# Fitting a nanobody to signal peptidase I

An isoleucine on a loop of signal peptidase I from *Mycoplasmopsis columboralis* was the meeting point for this design, with side chains from both CDR2 and CDR3 of the starting nanobody gathered against it. Nothing was assayed, so every structure and every effect on binding here is a model's prediction.

The target, possibly one domain of the enzyme: MLPTFKNKENYLIWKTKNVSVGDVIVFSKSDHVVIKKIVAGPHDVIEISENKILVNSIDISEYFIFDNLKQDHLQIKVPEDKYFVLGTNLPKSIDSRSFGFLTQQDIIGKIMFKVS

The starting nanobody: EVQLLESGGGLVQPGGSLRLSCAASGRTFSISAMGWFRQAPGKGREFVATIDLSMDFPYYGDSVKGRFTISRDNSKNTAYLQMNSLRAEDTAVYYCAALTRSGVYWSDPSNYDYWGQGTQVTVSS

Here is the predicted structure of the unmutated complex.
């Protein structure tokens, strides 16, 4: 699939719905354009607590800022055709912990670079 | 301790509009989001909308998306629900609710720490 780049707010965006765990994506939620990281995809099990994030029992906590996060323990299996997204600054992010899963229809594209 | 007081309910014709208000008082510094649920007779509480108070980020239930708008007063602890294009199936008691925690599902009523007494909305010809 060929990328289409669109420079918006100092980012280059590949307009595609072909996304994977680890991608930083641009999507629309409630008329807001939002940028978050896909941390879990279909059938993945994600576990989140105040100091730890596990996906399929693999610890990915080092990629996130917890900074006195007040977080109930969550353990969620991601449904088919759904994605779970997080921001890296967990205490200040509104993400799938609040609004739930994304579908492919929500996705605008994925971030390739931040443009200086 | 937070107290929530709803107002603005009433009787309205199909296609009409109402605006609900929810005023929060008490230890309001602990509130991270405010929202609305509704309950028709014989049914459970259905998620309507919630707004994050720090970023004013709204989220809506599928049945009201595009018709209802949640907002809040930046200088007051008051959330508003503008309900347009009302239908008979919107008839319910509407409850204001408040969250004190981040990172919890907004659509799950069990995550909300404080609740108002409810205000009746009736959509009838």
């Amino acid at each position: 699939m060929l990328p289409t780049f669109k420079n918006k707010e100092n980012y280059l965006i590949w307009k595609t719905k072909n996304v994977s765990v680890g991608d930083v994506i641009v999507f629309s939620k409630s008329d807001h354009v939002v940028i978050k990281k896909i941390v879990a995809g279909p059938h993945d099990v994600i576990e989140i607590s105040e100091n730890k994030i596990l996906v399929n029992s693999i610890d990915i906590s080092e990629y996130f800022i917890f900074d006195n996060l007040k977080q109930d323990h969550l353990q969620i299996k991601v449904p088919e055709d759904k994605y779970f997204v997080l921001g890296t600054n967990l205490p200040k992010s509104i993400d799938s912990r609040s609004f739930g899963f994304l579908t492919q229809q929500d996705i605008i594209g994925k971030i390739m670079f931040k443009v200086s | 301790e937070v107290q929530l007081l709803e107002s603005g309910g009433g009787l309205v014709q199909p296609g009409g509009s109402l605006r609900l208000s929810c005023a929060a008082s008490g230890r309001t510094f602990s509130i991270s989001a405010m929202g609305w649920f509704r309950q028709a007779p014989g049914k459970g509480r259905e998620f309507v909308a919630t707004i994050d108070l720090s970023m004013d980020f709204p989220y809506y239930g599928d049945s009201v998306k595009g018709r209802f708008t949640i907002s809040r007063d930046n200088s007051k602890n008051t959330a508003y629900l503008q309900m347009n294009s009302l239908r008979a199936e919107d008839t319910a008691v509407y409850y204001c609710a408040a969250l004190t925690r981040s990172g919890v599902y907004w659509s799950d009523p069990s995550n909300y720490d404080y609740w108002g007494q409810g205000t009746q909305v009736t959509v009838s010809s």

Residues are numbered sequentially along each chain, not by an antibody scheme. That isoleucine is the target's I94, and the nanobody's D52, M55, F57 and W106 all rested against it. CDR2 also covered the target's K29 and F99, while CDR3 hydrogen-bonded to the backbone of R97 and S98 and reached out to D72. Each variant added one mutation to the best design so far.

## 1. V104->W

When V104->W was introduced, the model predicted much looser binding. This CDR3 valine had only grazed the target's D72, R97 and S98. With tryptophan there, the nanobody could not be placed reliably, which suggests that light contact did not mean room for a large ring.

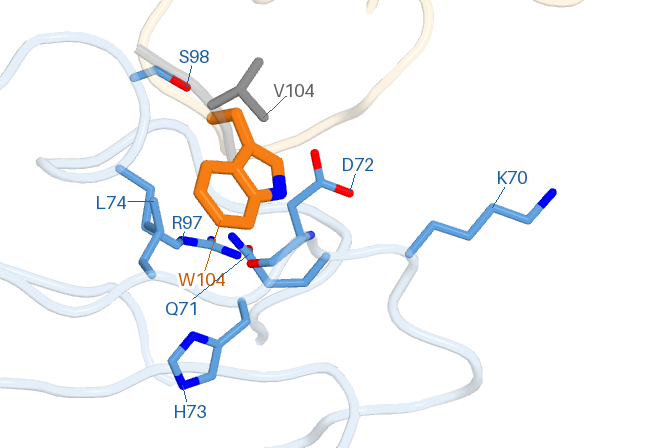
V104->W laid onto the earlier design's pose near the target's D72, R97 and S98, with the old side chain gray, the new one orange and target residues blue. The close-ups each come from a single predicted structure, whose polar contacts are dashed; the description keeps to bonds found in a majority of the models.

## 2. D56->K

With D56->K applied, predicted binding fell sharply. The CDR2 aspartate had merely brushed the target's H32, and the lysine variant had no dependable pose. So faint a contact does not explain the loss, though reversing the charge may have disturbed the loop.

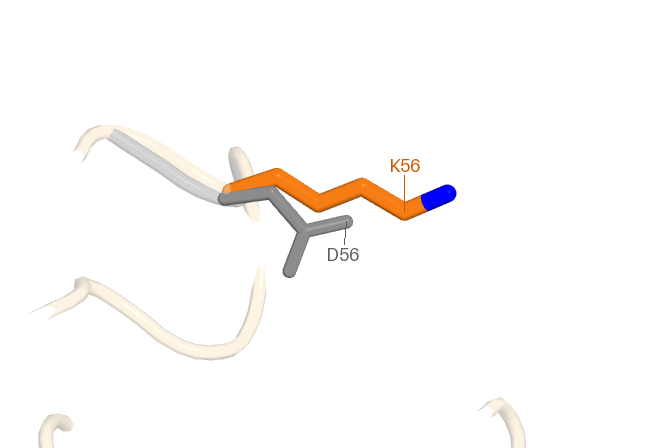
D56->K, with no target residue close enough to be drawn.

## 3. Y59->D

Next came Y59->D, and modelled affinity improved. The CDR2 tyrosine had leaned on the target's K29 and F99 and hydrogen-bonded to the F99 backbone. Aspartate gave up that bond, stayed against F99 and formed a salt bridge with K29. Pairing with the lysine's charge was apparently worth more than the ring, and D59 was carried forward.

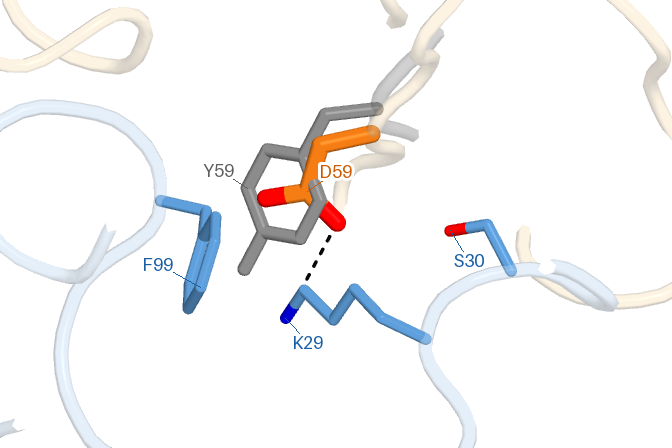
Y59->D beside the target's K29, S30 and F99.

## 4. F57->Y

For the F57->Y variant, the computed result was a loss relative to the best design so far. Both rings sat in CDR2 against the target's K29, V34, I94 and F99, so the contacts alone do not account for it. One possibility is that the added hydroxyl was costly to bury in a largely nonpolar patch.

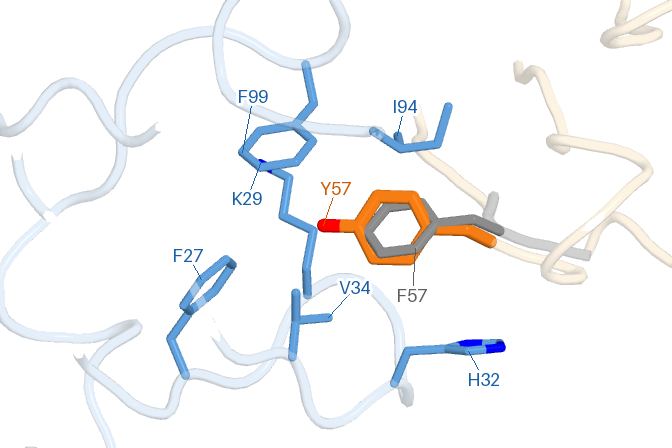
F57->Y among the target's F27, K29, H32, V34, I94 and F99.

## 5. D52->Y

Introducing D52->Y gave far looser binding in the model. The small CDR2 aspartate had been tucked against the target's I94, and no trustworthy complex emerged with tyrosine. An aromatic ring might seem a better partner for isoleucine, but it probably crowded a spot already shared with other nanobody side chains.

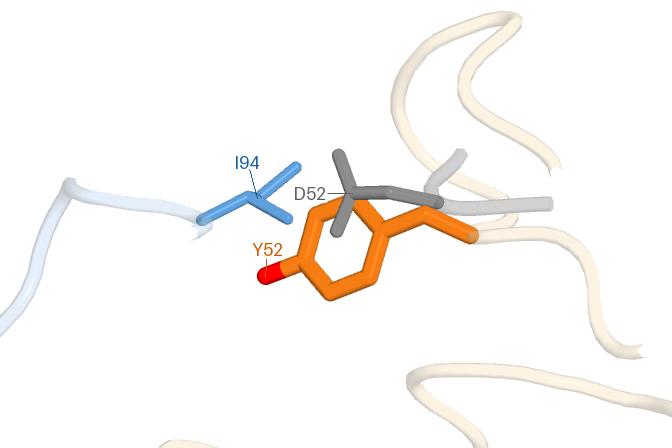
D52->Y next to the target's I94.

## 6. D59->N

With D59->N in place, expected binding was reduced. Asparagine still touched the target's F99, but the salt bridge to K29 was gone. Since the two side chains are nearly the same shape, this points to the negative charge as aspartate's advantage. D59 stayed.

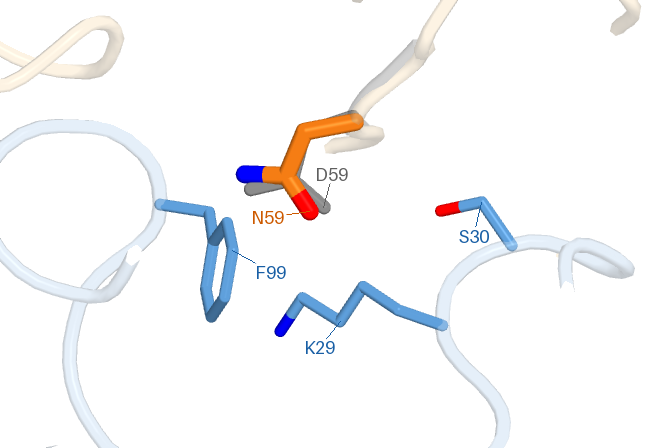
D59->N beside the target's K29, S30 and F99.

## 7. F57->V

After F57->V, predicted affinity worsened. Phenylalanine had spanned the target's K29, V34, I94 and F99, whereas valine reached only I94. Valine is nonpolar too, but seemed too short to cover the patch.

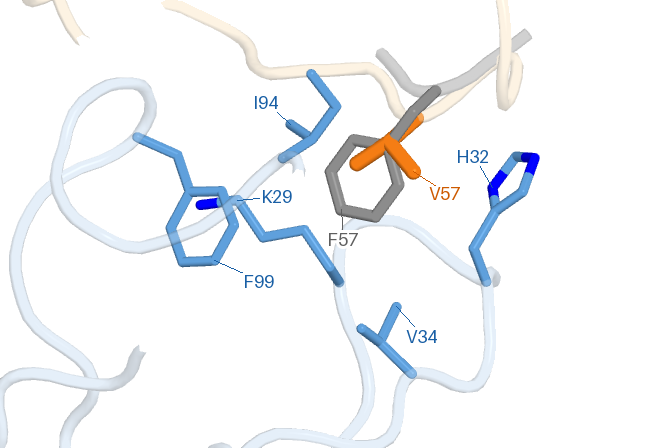
F57->V facing the target's K29, H32, V34, I94 and F99.

## 8. W106->Y

The W106->Y variant showed a large loss in computed binding. This CDR3 tryptophan had lain against the target's I94 and S98, with a backbone-to-backbone hydrogen bond to S98. Tyrosine left the pose uncertain. Its backbone could in principle make the same bond, so the broader indole ring was probably what held this stretch in place.

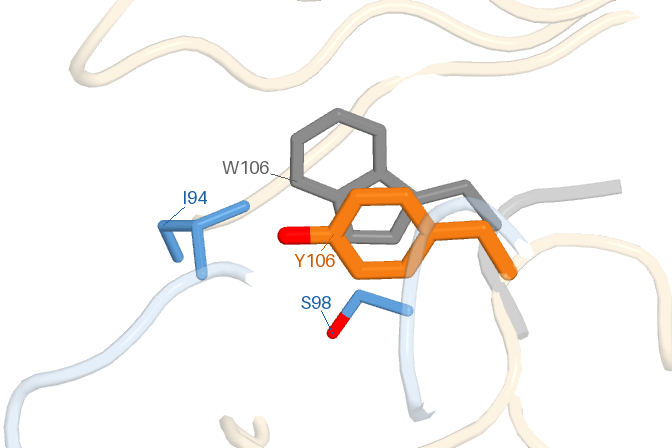
W106->Y near the target's I94 and S98.

## 9. R101->N

On introducing R101->N, the prediction was looser binding. The CDR3 arginine had formed a salt bridge with the target's D72, while asparagine only skimmed K70 and D72. Being shorter and neutral, it likely lacked both the reach and the charge to engage the aspartate.

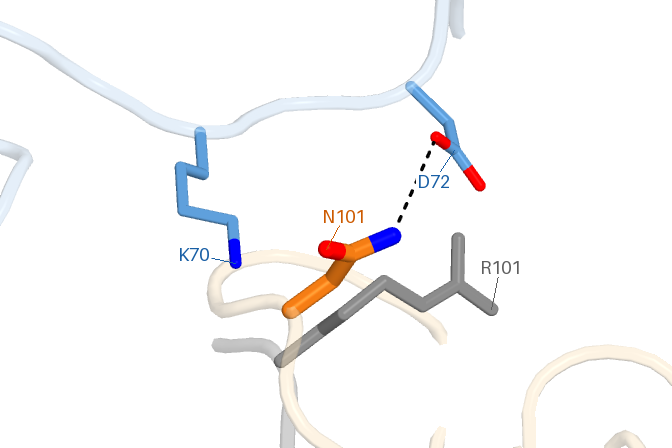
R101->N near the target's K70 and D72.

## 10. P58->L

With P58->L applied, modelled binding was greatly reduced. The CDR2 proline had nestled against the target's S30 and made a backbone hydrogen bond to it. The leucine variant found no convincing pose. Proline restricts the backbone, so it may have held the loop in a shape that presented the neighbouring F57 and D59.

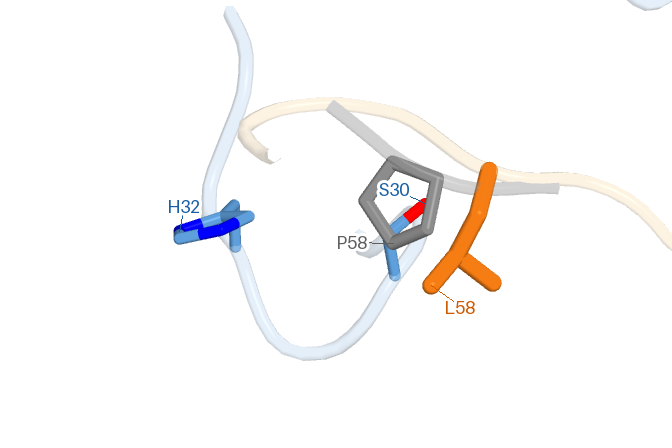
P58->L beside the target's S30 and H32.

## 11. G103->K

Then came G103->K, and predicted affinity improved. This CDR3 glycine had offered only a backbone hydrogen bond to the target's Q71. Lysine traded it for side-chain contact with Q71, P91 and R97, and hydrogen-bonded to the backbone of P91 and S93.

Backbone carbonyls are good partners for a lysine's amino group, and the new interactions apparently outweighed having a positive charge close to the target's R97. K103 joined D59 in the best design so far.

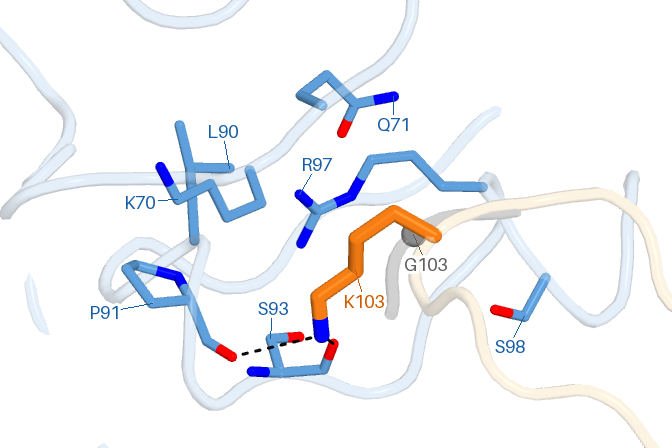
G103->K among the target's Q71, P91, S93 and R97.

## 12. F57->L

For F57->L, the model gave a loss in binding against the best design so far. Leucine kept contact with the target's K29, H32, I94 and F99 but missed V34. Nearby, the nanobody's D59 settled against K29, and its P58 lost the backbone hydrogen bond to S30. Leucine probably filled the patch less completely than a flat ring.

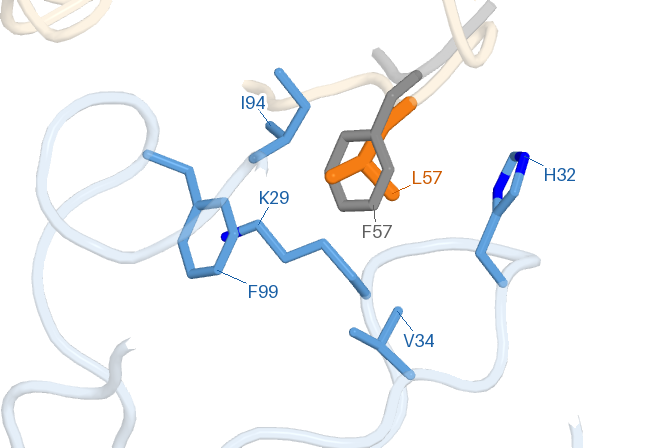
F57->L facing the target's K29, H32, V34, I94 and F99.

## 13. Y105->F

When Y105->F was introduced, the model predicted tighter binding. The CDR3 tyrosine had rested on the target's I76, R97 and G100, with a backbone-to-backbone hydrogen bond to R97. Phenylalanine kept all of this and also touched F84. Elsewhere, the nanobody's D59 gained packing against K29, and its P58 lost the bond to S30.

The mutation removed only a hydroxyl, which may have been unwelcome near the target's nonpolar I76 and F84. F105 was carried forward.

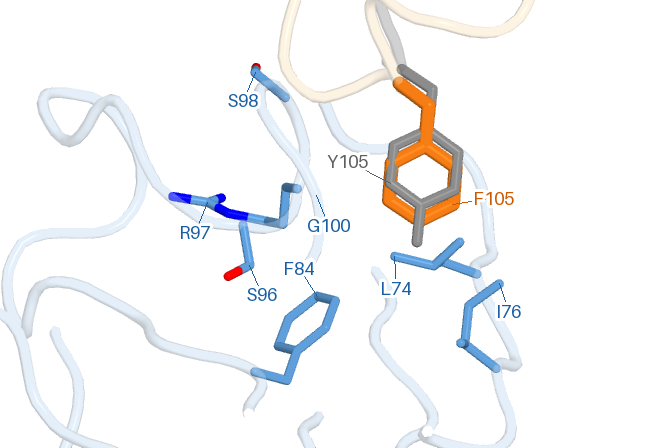
Y105->F among the target's L74, I76, F84, R97 and G100.

## 14. F57->T

With F57->T applied, expected binding dropped. Threonine touched the target's K29 and I94 but not V34 or F99. The nanobody's P58 moved against S30, while its D59 lost packing on K29 and its F105 lost the backbone bond to R97. A small polar side chain seemed a poor match for this broad, greasy surface.

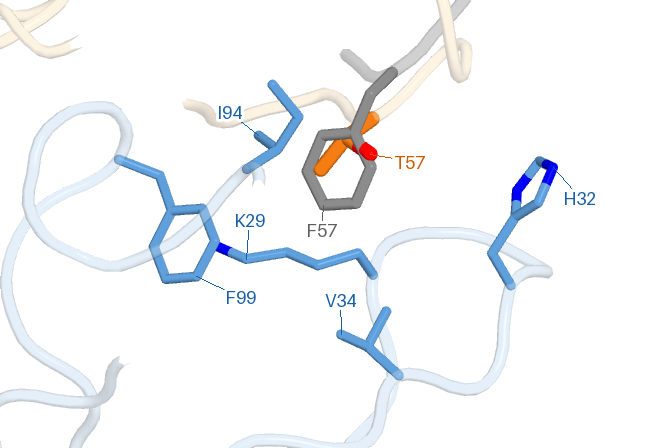
F57->T facing the target's K29, H32, V34, I94 and F99.

## 15. F105->L

After F105->L, modelled affinity was about the same. Leucine kept the backbone hydrogen bond to the target's R97 but lost the ring's packing on I76, F84, R97 and G100. Meanwhile, the nanobody's V104 gained a backbone hydrogen bond to S98, which may have compensated. The tie suggests that shedding the hydroxyl had mattered more than touching F84. F105 was retained.

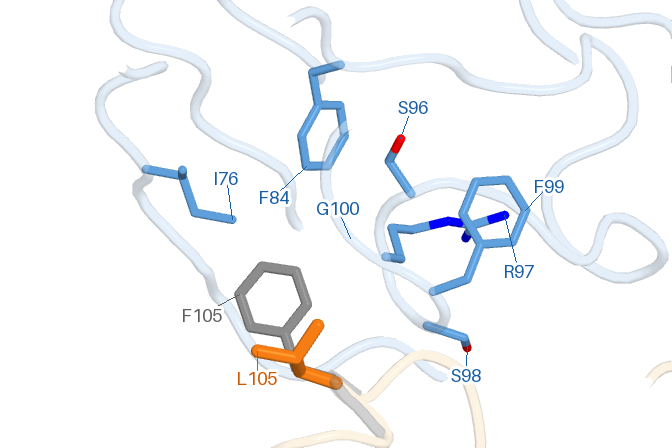
F105->L near the target's I76, F84, R97 and G100.

## The final design

The best design overall was variant 13, carrying Y59->D, G103->K and Y105->F. It was predicted to bind far better than the starting nanobody, with a confidently modelled interface.

Its sequence: EVQLLESGGGLVQPGGSLRLSCAASGRTFSISAMGWFRQAPGKGREFVATIDLSMDFPDYGDSVKGRFTISRDNSKNTAYLQMNSLRAEDTAVYYCAALTRSKVFWSDPSNYDYWGQGTQVTVSS

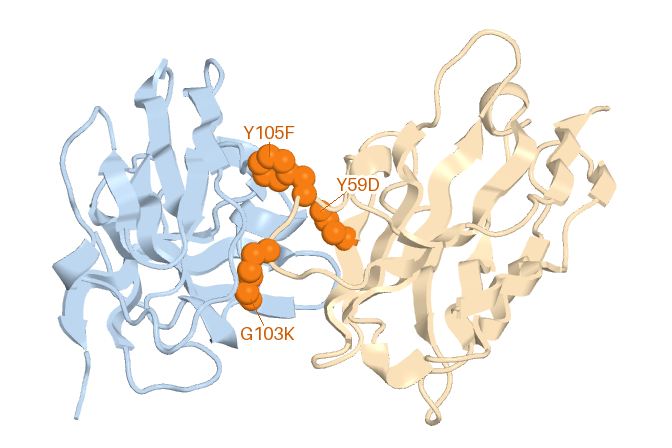
The whole final complex, with the target pale blue, the nanobody pale orange and the side chains that differ from the start as orange spheres.

## What this target wants from a binder

The predictions favor a nonpolar core around the target's I94 and F99, supplied by the nanobody's F57 and W106. Phenylalanine beat tyrosine, leucine, valine and threonine at 57, and tryptophan far outdid tyrosine at 106. At nanobody position 105, they favor a nonpolar side chain, with phenylalanine and leucine about equal and both keeping the backbone bond to the target's R97.

Around that core, they favor charged side chains with specific partners: aspartate at 59 for the target's K29, arginine at 101 for its D72, and lysine at 103 for the backbone of its P91 and S93.

They argue against neutralizing either salt bridge, or putting a hydroxyl on the nanobody's rings at 57 and 105. They also disfavor large aromatics at its positions 52 and 104, lysine at 56 and leucine in place of P58. Even where the original residue made little contact, such changes left the model without a reliable pose.